# Designing a minibinder against the EaA protein

A lysine set in a loop rich in proline and tryptophan was the most distinctive residue of this site on the EaA protein. Beside the loop lay a helical surface carrying aromatic and acidic side chains. All structures and binding outcomes described here came from computation, and none was measured.

Target sequence: MKTLSYCQLMERCLAAEARVVELESLTATSAASDVLAERHRQVTEEGWNSKCDDTHKNNEMAFAASCYAFHAAAASWDMEDNGIPYDSHPTPKNWPWEPEWWKPESARRDLVKAGALILAEIERLDRMATIGGVKP

Starting binder: GGGPPPSMFMRILLGEATKEEIKEYIEEVKEYIEREAKRYGRMIKRIAENPDDPDAAEKIQRLILIFSQFYDINTSIISLFEKKLQ

In silico complex, binder last:
Amino acid sequence: MKTLSYCQLMERCLAAEARVVELESLTATSAASDVLAERHRQVTEEGWNSKCDDTHKNNEMAFAASCYAFHAAAASWDMEDNGIPYDSHPTPKNWPWEPEWWKPESARRDLVKAGALILAEIERLDRMATIGGVKP
Amino acid sequence: GGGPPPSMFMRILLGEATKEEIKEYIEEVKEYIEREAKRYGRMIKRIAENPDDPDAAEKIQRLILIFSQFYDINTSIISLFEKKLQ
Repeated sequence: MKTLSYCQLMERCLAAEARVVELESLTATSAASDVLAERHRQVTEEGWNSKCDDTHKNNEMAFAASCYAFHAAAASWDMEDNGIPYDSHPTPKNWPWEPEWWKPESARRDLVKAGALILAEIERLDRMATIGGVKP
Repeated sequence: GGGPPPSMFMRILLGEATKEEIKEYIEEVKEYIEREAKRYGRMIKRIAENPDDPDAAEKIQRLILIFSQFYDINTSIISLFEKKLQ
């Protein structure tokens, strides 16, 4: 196409705008936003910055994420099928920290926590692949 | 250090637990498995005894699935930690 009619150009512009809206919608989903917000909360309110996360070299954040994800599935079925309170189960035996840090709330909330922990572990692995630790 | 203090599970993985602590923790995991097996057994029996529930078979299958994954995770912990006693 060397010369476009006004109508052809308008169609291309509308198609481009629709693709932009679609891409923006994908990046702004409430689930993705909630995971990013939880990651930010962990950093700002609990002090889980890159220096703290880099001390978890034994996959603690991966273990913690897996505990929350499994709990979200299993405890939801127990609640639905048998009326067992979602947060009545003991701390998982493969939980990486003291039990006081195990805080199940709801399936959706705990999946958001698991997502934030996965992000933190990915970021830690990326830092280890590209730069060494920061010296004091 | 920063961050939350490690659990006994993590302390054992890191080589920071005594052999006596490892033995005690293995027994705790075994007791936990036993309690959960009894609890799941009671739930399965209760569902099987309800003639009016059209979803009984599905509910039982869900409980078996959950318990089998729970069992695999916890017996793997026991196996790994028993190796640390050798």

The binder had 86 residues, forming an N-terminal loop and three helices. Its loop ran along the target's Trp95 to Glu98, all three helices reached the target's Lys93, and helices 2 and 3 also met the acidic stretch around Asp78. Each candidate was made from the working design, the best so far, and compared with it.

## S7P

The binder's loop residue Ser7, which hydrogen-bonded to the backbone of target Trp95 and Pro96 and lay against Trp97, became proline. The modelled interaction got far weaker, and the substitution was dropped. No reliable pose emerged. Proline has neither a hydroxyl nor a backbone NH, so it probably could not sustain the hydrogen bonds that joined the two loops.

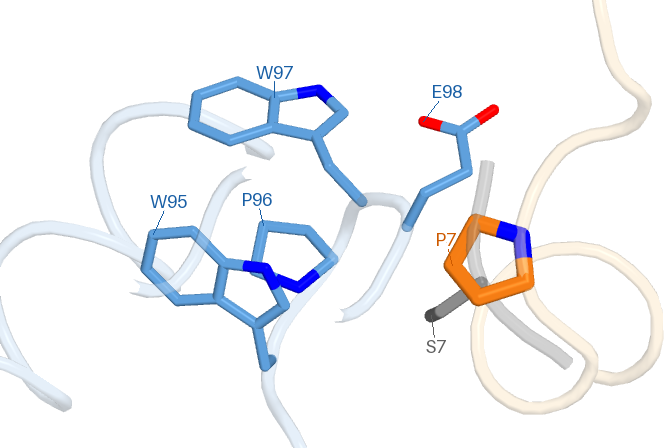
S7P beside target Trp95, Pro96, Trp97 and Glu98, with the old side chain gray, the new one orange and target residues blue. Only one of the repeated predictions is pictured each time, with dashes for its possible hydrogen bonds; the text goes by what most predictions agree on, which may be fewer bonds.

## S7Y and F9T

Here the binder's Ser7 became tyrosine, while Phe9, which rested on target Phe63, Lys93 and Asn94, became threonine. This candidate was discarded with a much weaker modelled interaction. Again the binder could not be placed with confidence. Tyrosine may have been too bulky for serine's niche, and threonine too small to replace a ring, but their effects could not be separated.

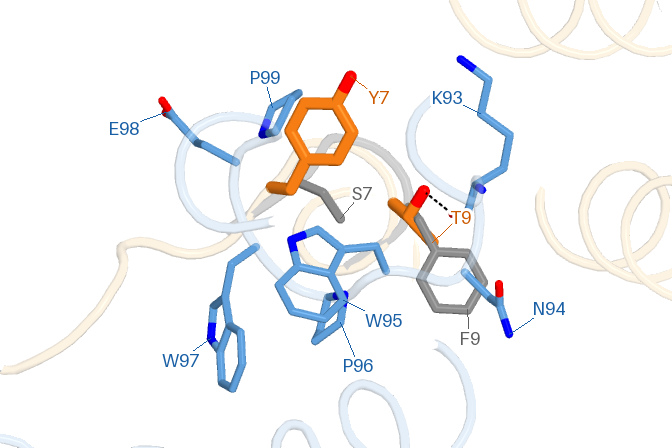
S7Y and F9T with the target loop from Lys93 to Pro99.

## G2S

Gly2, near the binder's N-terminus, only brushed target Cys52 and Thr55 before becoming serine. The modelled interaction was essentially unchanged, so glycine stayed. Ser2 found no lasting contact, as might be expected of a flexible chain end.

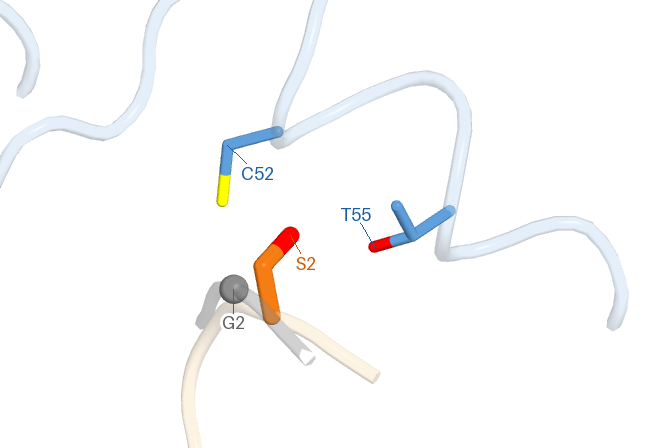
G2S near target Cys52 and Thr55.

## L14K and N74S

The binder's Leu14 in helix 1 lay against target Asn58, and Asn74 in helix 3 grazed target Lys93. With lysine and serine in their places, the modelled interaction held level, and neither was kept. Lys14 only skimmed target Asn58 and Glu60, and Ser74 had no steady partner. New packing by binder Met10 and Ile73 may have offset the loss of the bonds from Arg39 and Tyr40 to target Asp78.

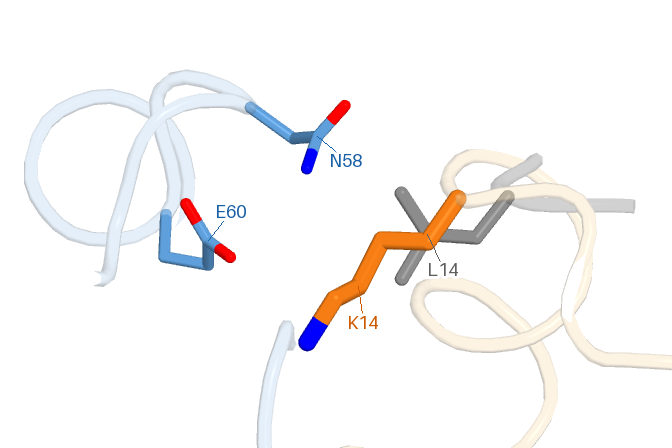
L14K near target Asn58 and Glu60.

## E28P and R46P

Prolines replaced two residues of binder helix 2: Glu28, in marginal contact with target Lys93, and Arg46, which had no regular partner. The modelled interaction weakened, and the pair was rejected. Neither proline engaged the target, and binder Tyr40 lost its hydrogen bond to target Asp78. Proline interrupts a helix's backbone hydrogen bonding, so the cost probably came from disturbing the helix that held other contacts in position.

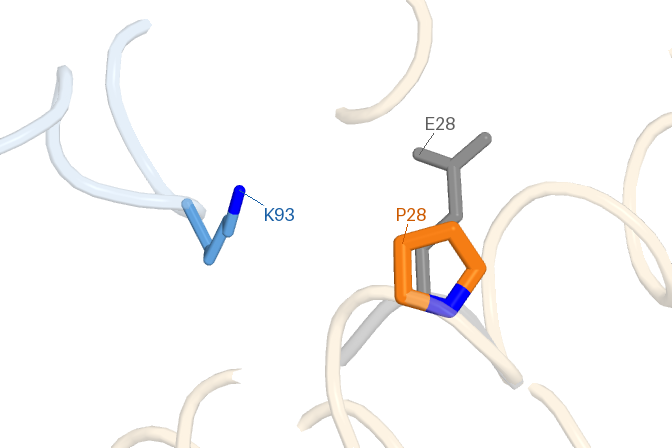
E28P near target Lys93.

## Y40H and I66Y

The binder's Tyr40, hydrogen-bonded to target Asp78, became histidine, and Ile66, seated on target Ala74 and Trp77, became tyrosine. Little changed in the modelled interaction, and the working design stood. His40 made no steady contact, while Tyr66 kept Ala74 and traded Trp77 for the target's Phe70. Either both changes were minor or they cancelled.

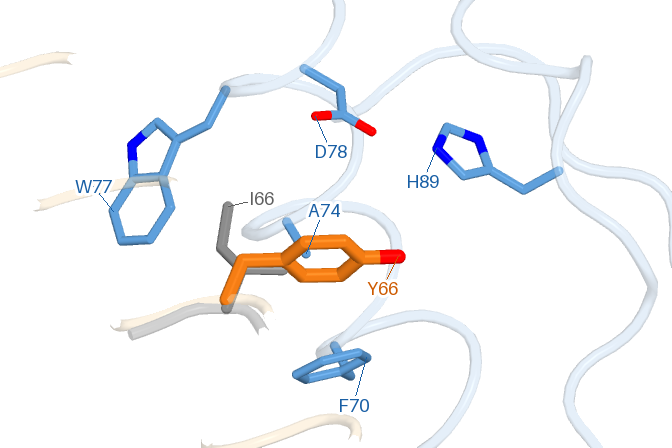
I66Y among target Phe70, Ala74, Trp77, Asp78 and His89.

## R46S and N74E

Serine replaced the binder's unengaged Arg46, and glutamate replaced Asn74 at the fringe of target Lys93. The result was a weaker modelled interaction, and both were left behind. Ser46 stayed clear of the target, and Glu74 packed against Lys93 without forming a salt bridge. Although binder Met43 and Phe70 gained packing, Arg62 lost its bridge to target Asp81 and Leu65 left target Trp77. Helix 3 may have shifted unfavorably.

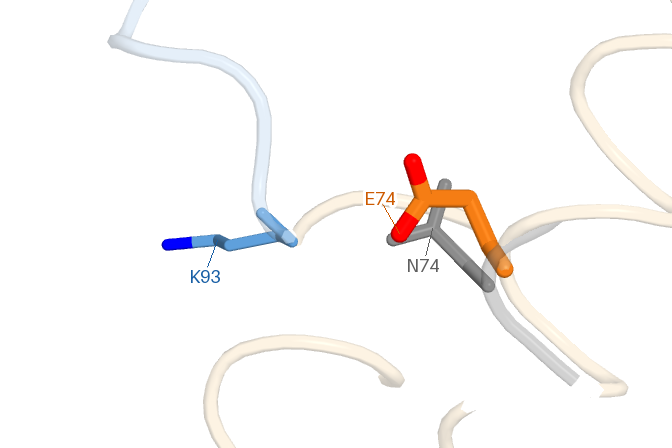
N74E beside target Lys93.

## R62K

Arg62 in binder helix 3 lay on target Trp77 and formed salt bridges with Glu80 and Asp81. Substituting lysine made no appreciable difference to the modelled interaction, and arginine remained. Lys62 kept the tryptophan contact but not the bridges, and binder Tyr40 let go of target Asp78. These exposed polar bonds apparently contributed little, perhaps because water competes for them.

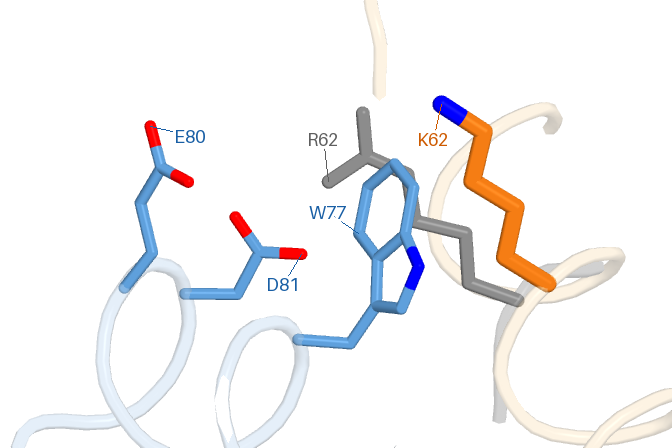
R62K with target Trp77, Glu80 and Asp81.

## Y40R

This candidate put arginine in place of the binder's Tyr40, the hydrogen-bond partner of target Asp78. The modelled interaction got stronger, and the candidate became the working design. Arg40 formed a salt bridge with Asp78, although binder Leu13 lost contact with target Phe63. A long, positively charged side chain probably suited this acidic surface better than a neutral hydroxyl.

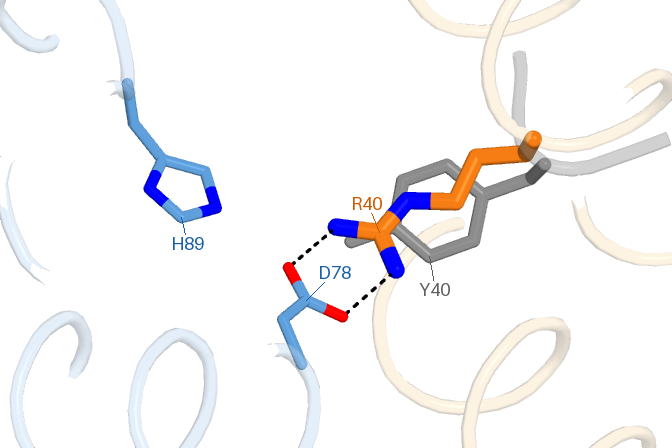
Y40R near target Asp78 and His89.

## L14M and L63Q

The binder's Leu14, against target Asn58, became methionine, and Leu63, just within reach of target Asp78 and Asn82, became glutamine. Together they strengthened the modelled interaction and were carried forward. Both new residues touched those same partners only lightly, while binder Pro5 gained packing on target Trp101 and Arg62 regained a bridge to target Glu80. Glutamine plausibly suited its polar neighbors better than leucine, but the local contacts did not explain the gain.

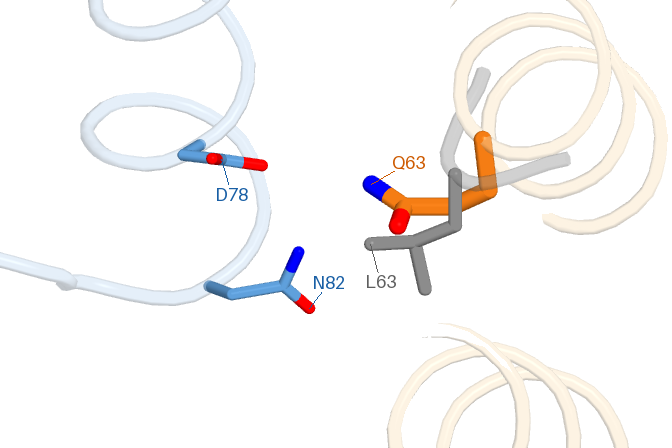
L63Q near target Asp78 and Asn82.

## M14Q

The binder's Met14, in slight contact with target Asn58, was changed to glutamine. The modelled interaction stayed about where it was, so methionine was retained. Gln14 hydrogen-bonded to target Glu60, while binder Arg39 lost its bridge to target Asp78. A new hydrogen bond at the rim may simply have replaced one with water.

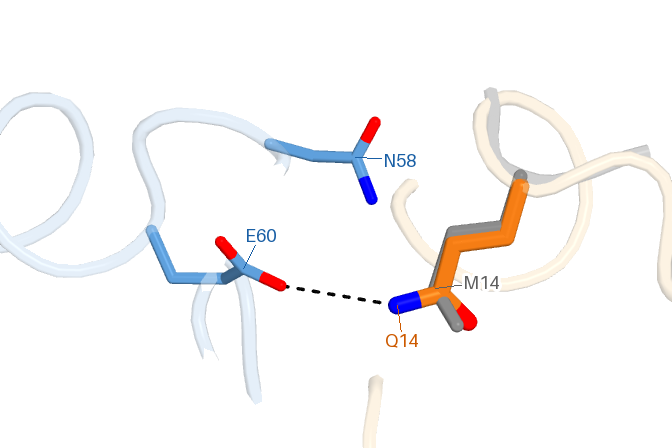
M14Q with target Asn58 and Glu60.

## R40Y

Binder Arg40, salt-bridged to target Asp78, was returned to tyrosine. This weakened the modelled interaction, and arginine was kept. Tyr40 now scarcely reached Asp78. Single substitutions in both directions thus favored arginine, supporting the inference that the charge pair mattered.

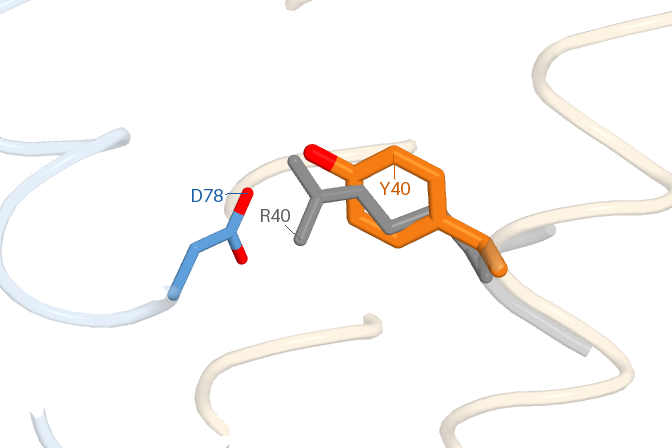
R40Y beside target Asp78.

## M14L and Y25F

The binder's Met14, grazing target Asn58, reverted to leucine. Tyr25 in helix 2, which lay on target Lys93 and hydrogen-bonded to its backbone, became phenylalanine. The modelled interaction was comparable, and neither was adopted. Leu14 settled against Asn58 as binder Met10 withdrew from it, and Phe25 still rested on Lys93. The tyrosine hydroxyl seemed dispensable.

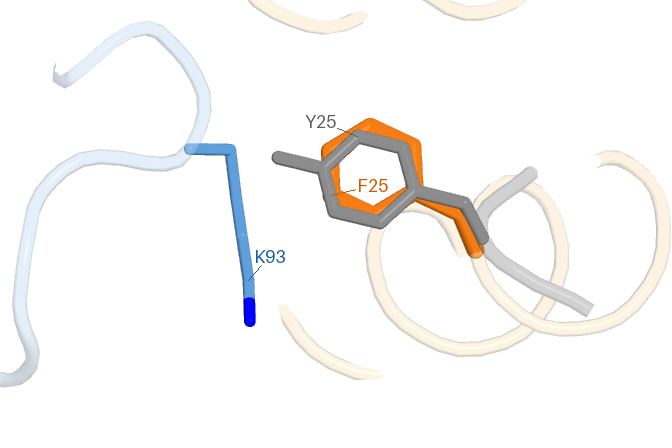
Y25F against target Lys93.

## M43L and I77V

Leucine replaced binder Met43, which touched target Asn82, and valine replaced Ile77, which packed against target Lys93 and Asn94. With no real shift in the modelled interaction, the working design remained. Leu43 reached both Asn82 and Ile84 of the target, the shorter Val77 lost steady contact, and binder Arg39 lost its bridge to target Asp78. Gains and losses may have balanced.

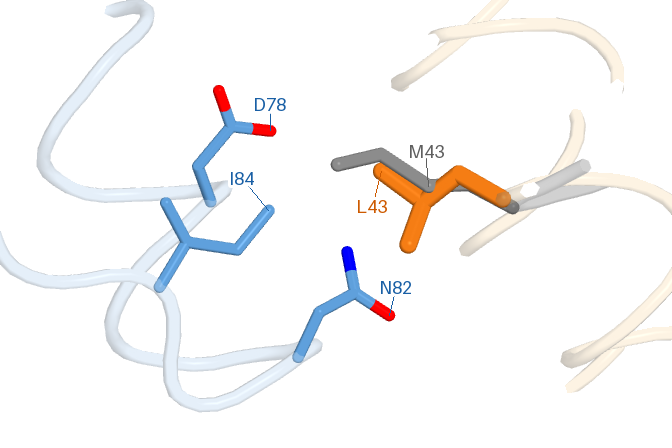
M43L among target Asp78, Asn82 and Ile84.

## Y25F and Q63L

Binder Tyr25, bonded to the backbone of target Lys93, again became phenylalanine, and Gln63, lightly touching target Asp78 and Asn82, reverted to leucine. The modelled interaction was neither stronger nor weaker, and both were set aside. Phe25 packed on Lys93, Leu63 stayed peripheral, and binder Arg62 lost its bridge to target Glu80. Positions 14 and 63 had now each been reverted, alongside Y25F, without clear cost, so neither could claim their joint gain.

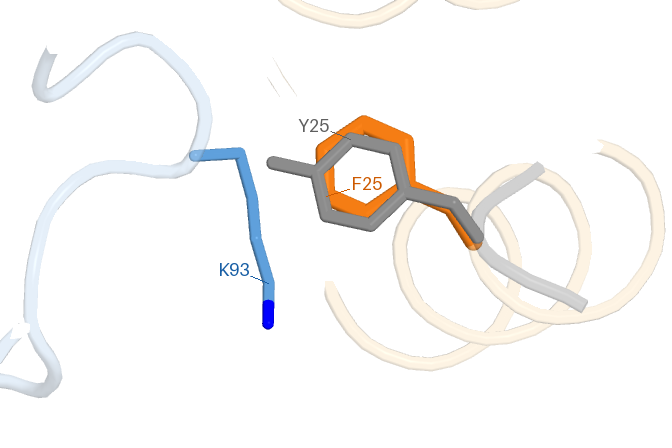
Y25F next to target Lys93.

## Y25E and F70I

The binder's Tyr25, lying on target Lys93, became glutamate, and the binder's Phe70, which only skimmed the target's own Phe70, became isoleucine. A stronger modelled interaction made this the working design. Glu25 formed a salt bridge with Lys93 and Ile70 packed against target Phe70, while binder Arg39 gave up its bridge to target Asp78. Charge pairing and closer hydrophobic fit were both plausible causes, and neither was tested alone.

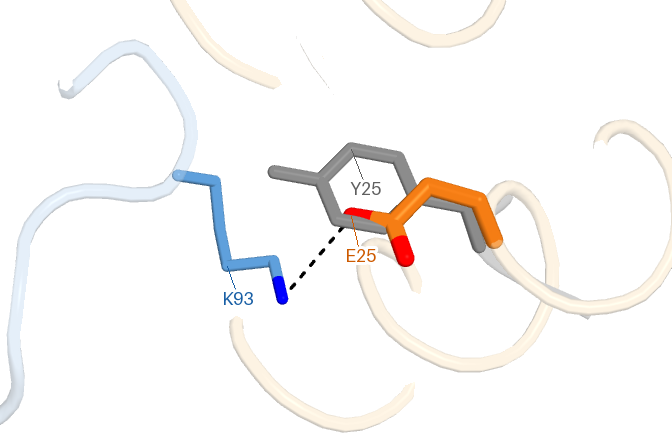
Y25E beside target Lys93.

## The final design

That candidate was the best overall. It carried L14M, Y25E, Y40R, L63Q and F70I, and its modelled interaction was far stronger than the starting binder's. In its confidently predicted interface, binder Gln63 hydrogen-bonded to target Asp78, and Arg39 to target His89.

Final binder: GGGPPPSMFMRILMGEATKEEIKEEIEEVKEYIEREAKRRGRMIKRIAENPDDPDAAEKIQRQILIFSQIYDINTSIISLFEKKLQ

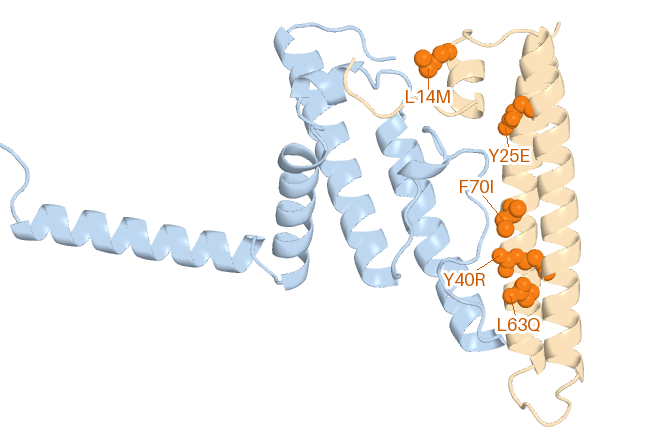
The whole final complex, with the target pale blue, the binder pale orange and side chains that differ from the start as orange spheres.

## What this target wants from a binder

The predictions favored a binder loop held closely against target Trp95 to Glu98, with a small hydrogen-bonding serine at position 7. Around it, binder Pro4 and Pro5 covered target Trp101, and Phe9 and Met10 covered target Phe63. Both candidates that replaced Ser7, one also replacing Phe9, lost a reliable pose.

Among the helices, the best-supported preference was arginine at binder position 40, opposite target Asp78. Glutamate at 25, facing target Lys93, and isoleucine at 70, on target Phe70, were favored as a pair. Binder Arg62, Leu65 and Ile66 lay over target Trp77, although lysine could serve at 62. Positions 2 and 14 appeared tolerant, and methionine at 14 was favored only together with glutamine at 63.

The predictions argued against proline or a bulky ring at binder position 7, prolines within helix 2, and the combination of Ser46 with Glu74. They also gave no reason to count on every added polar bond, since bonds at the rim often came and went with little change in the modelled interaction.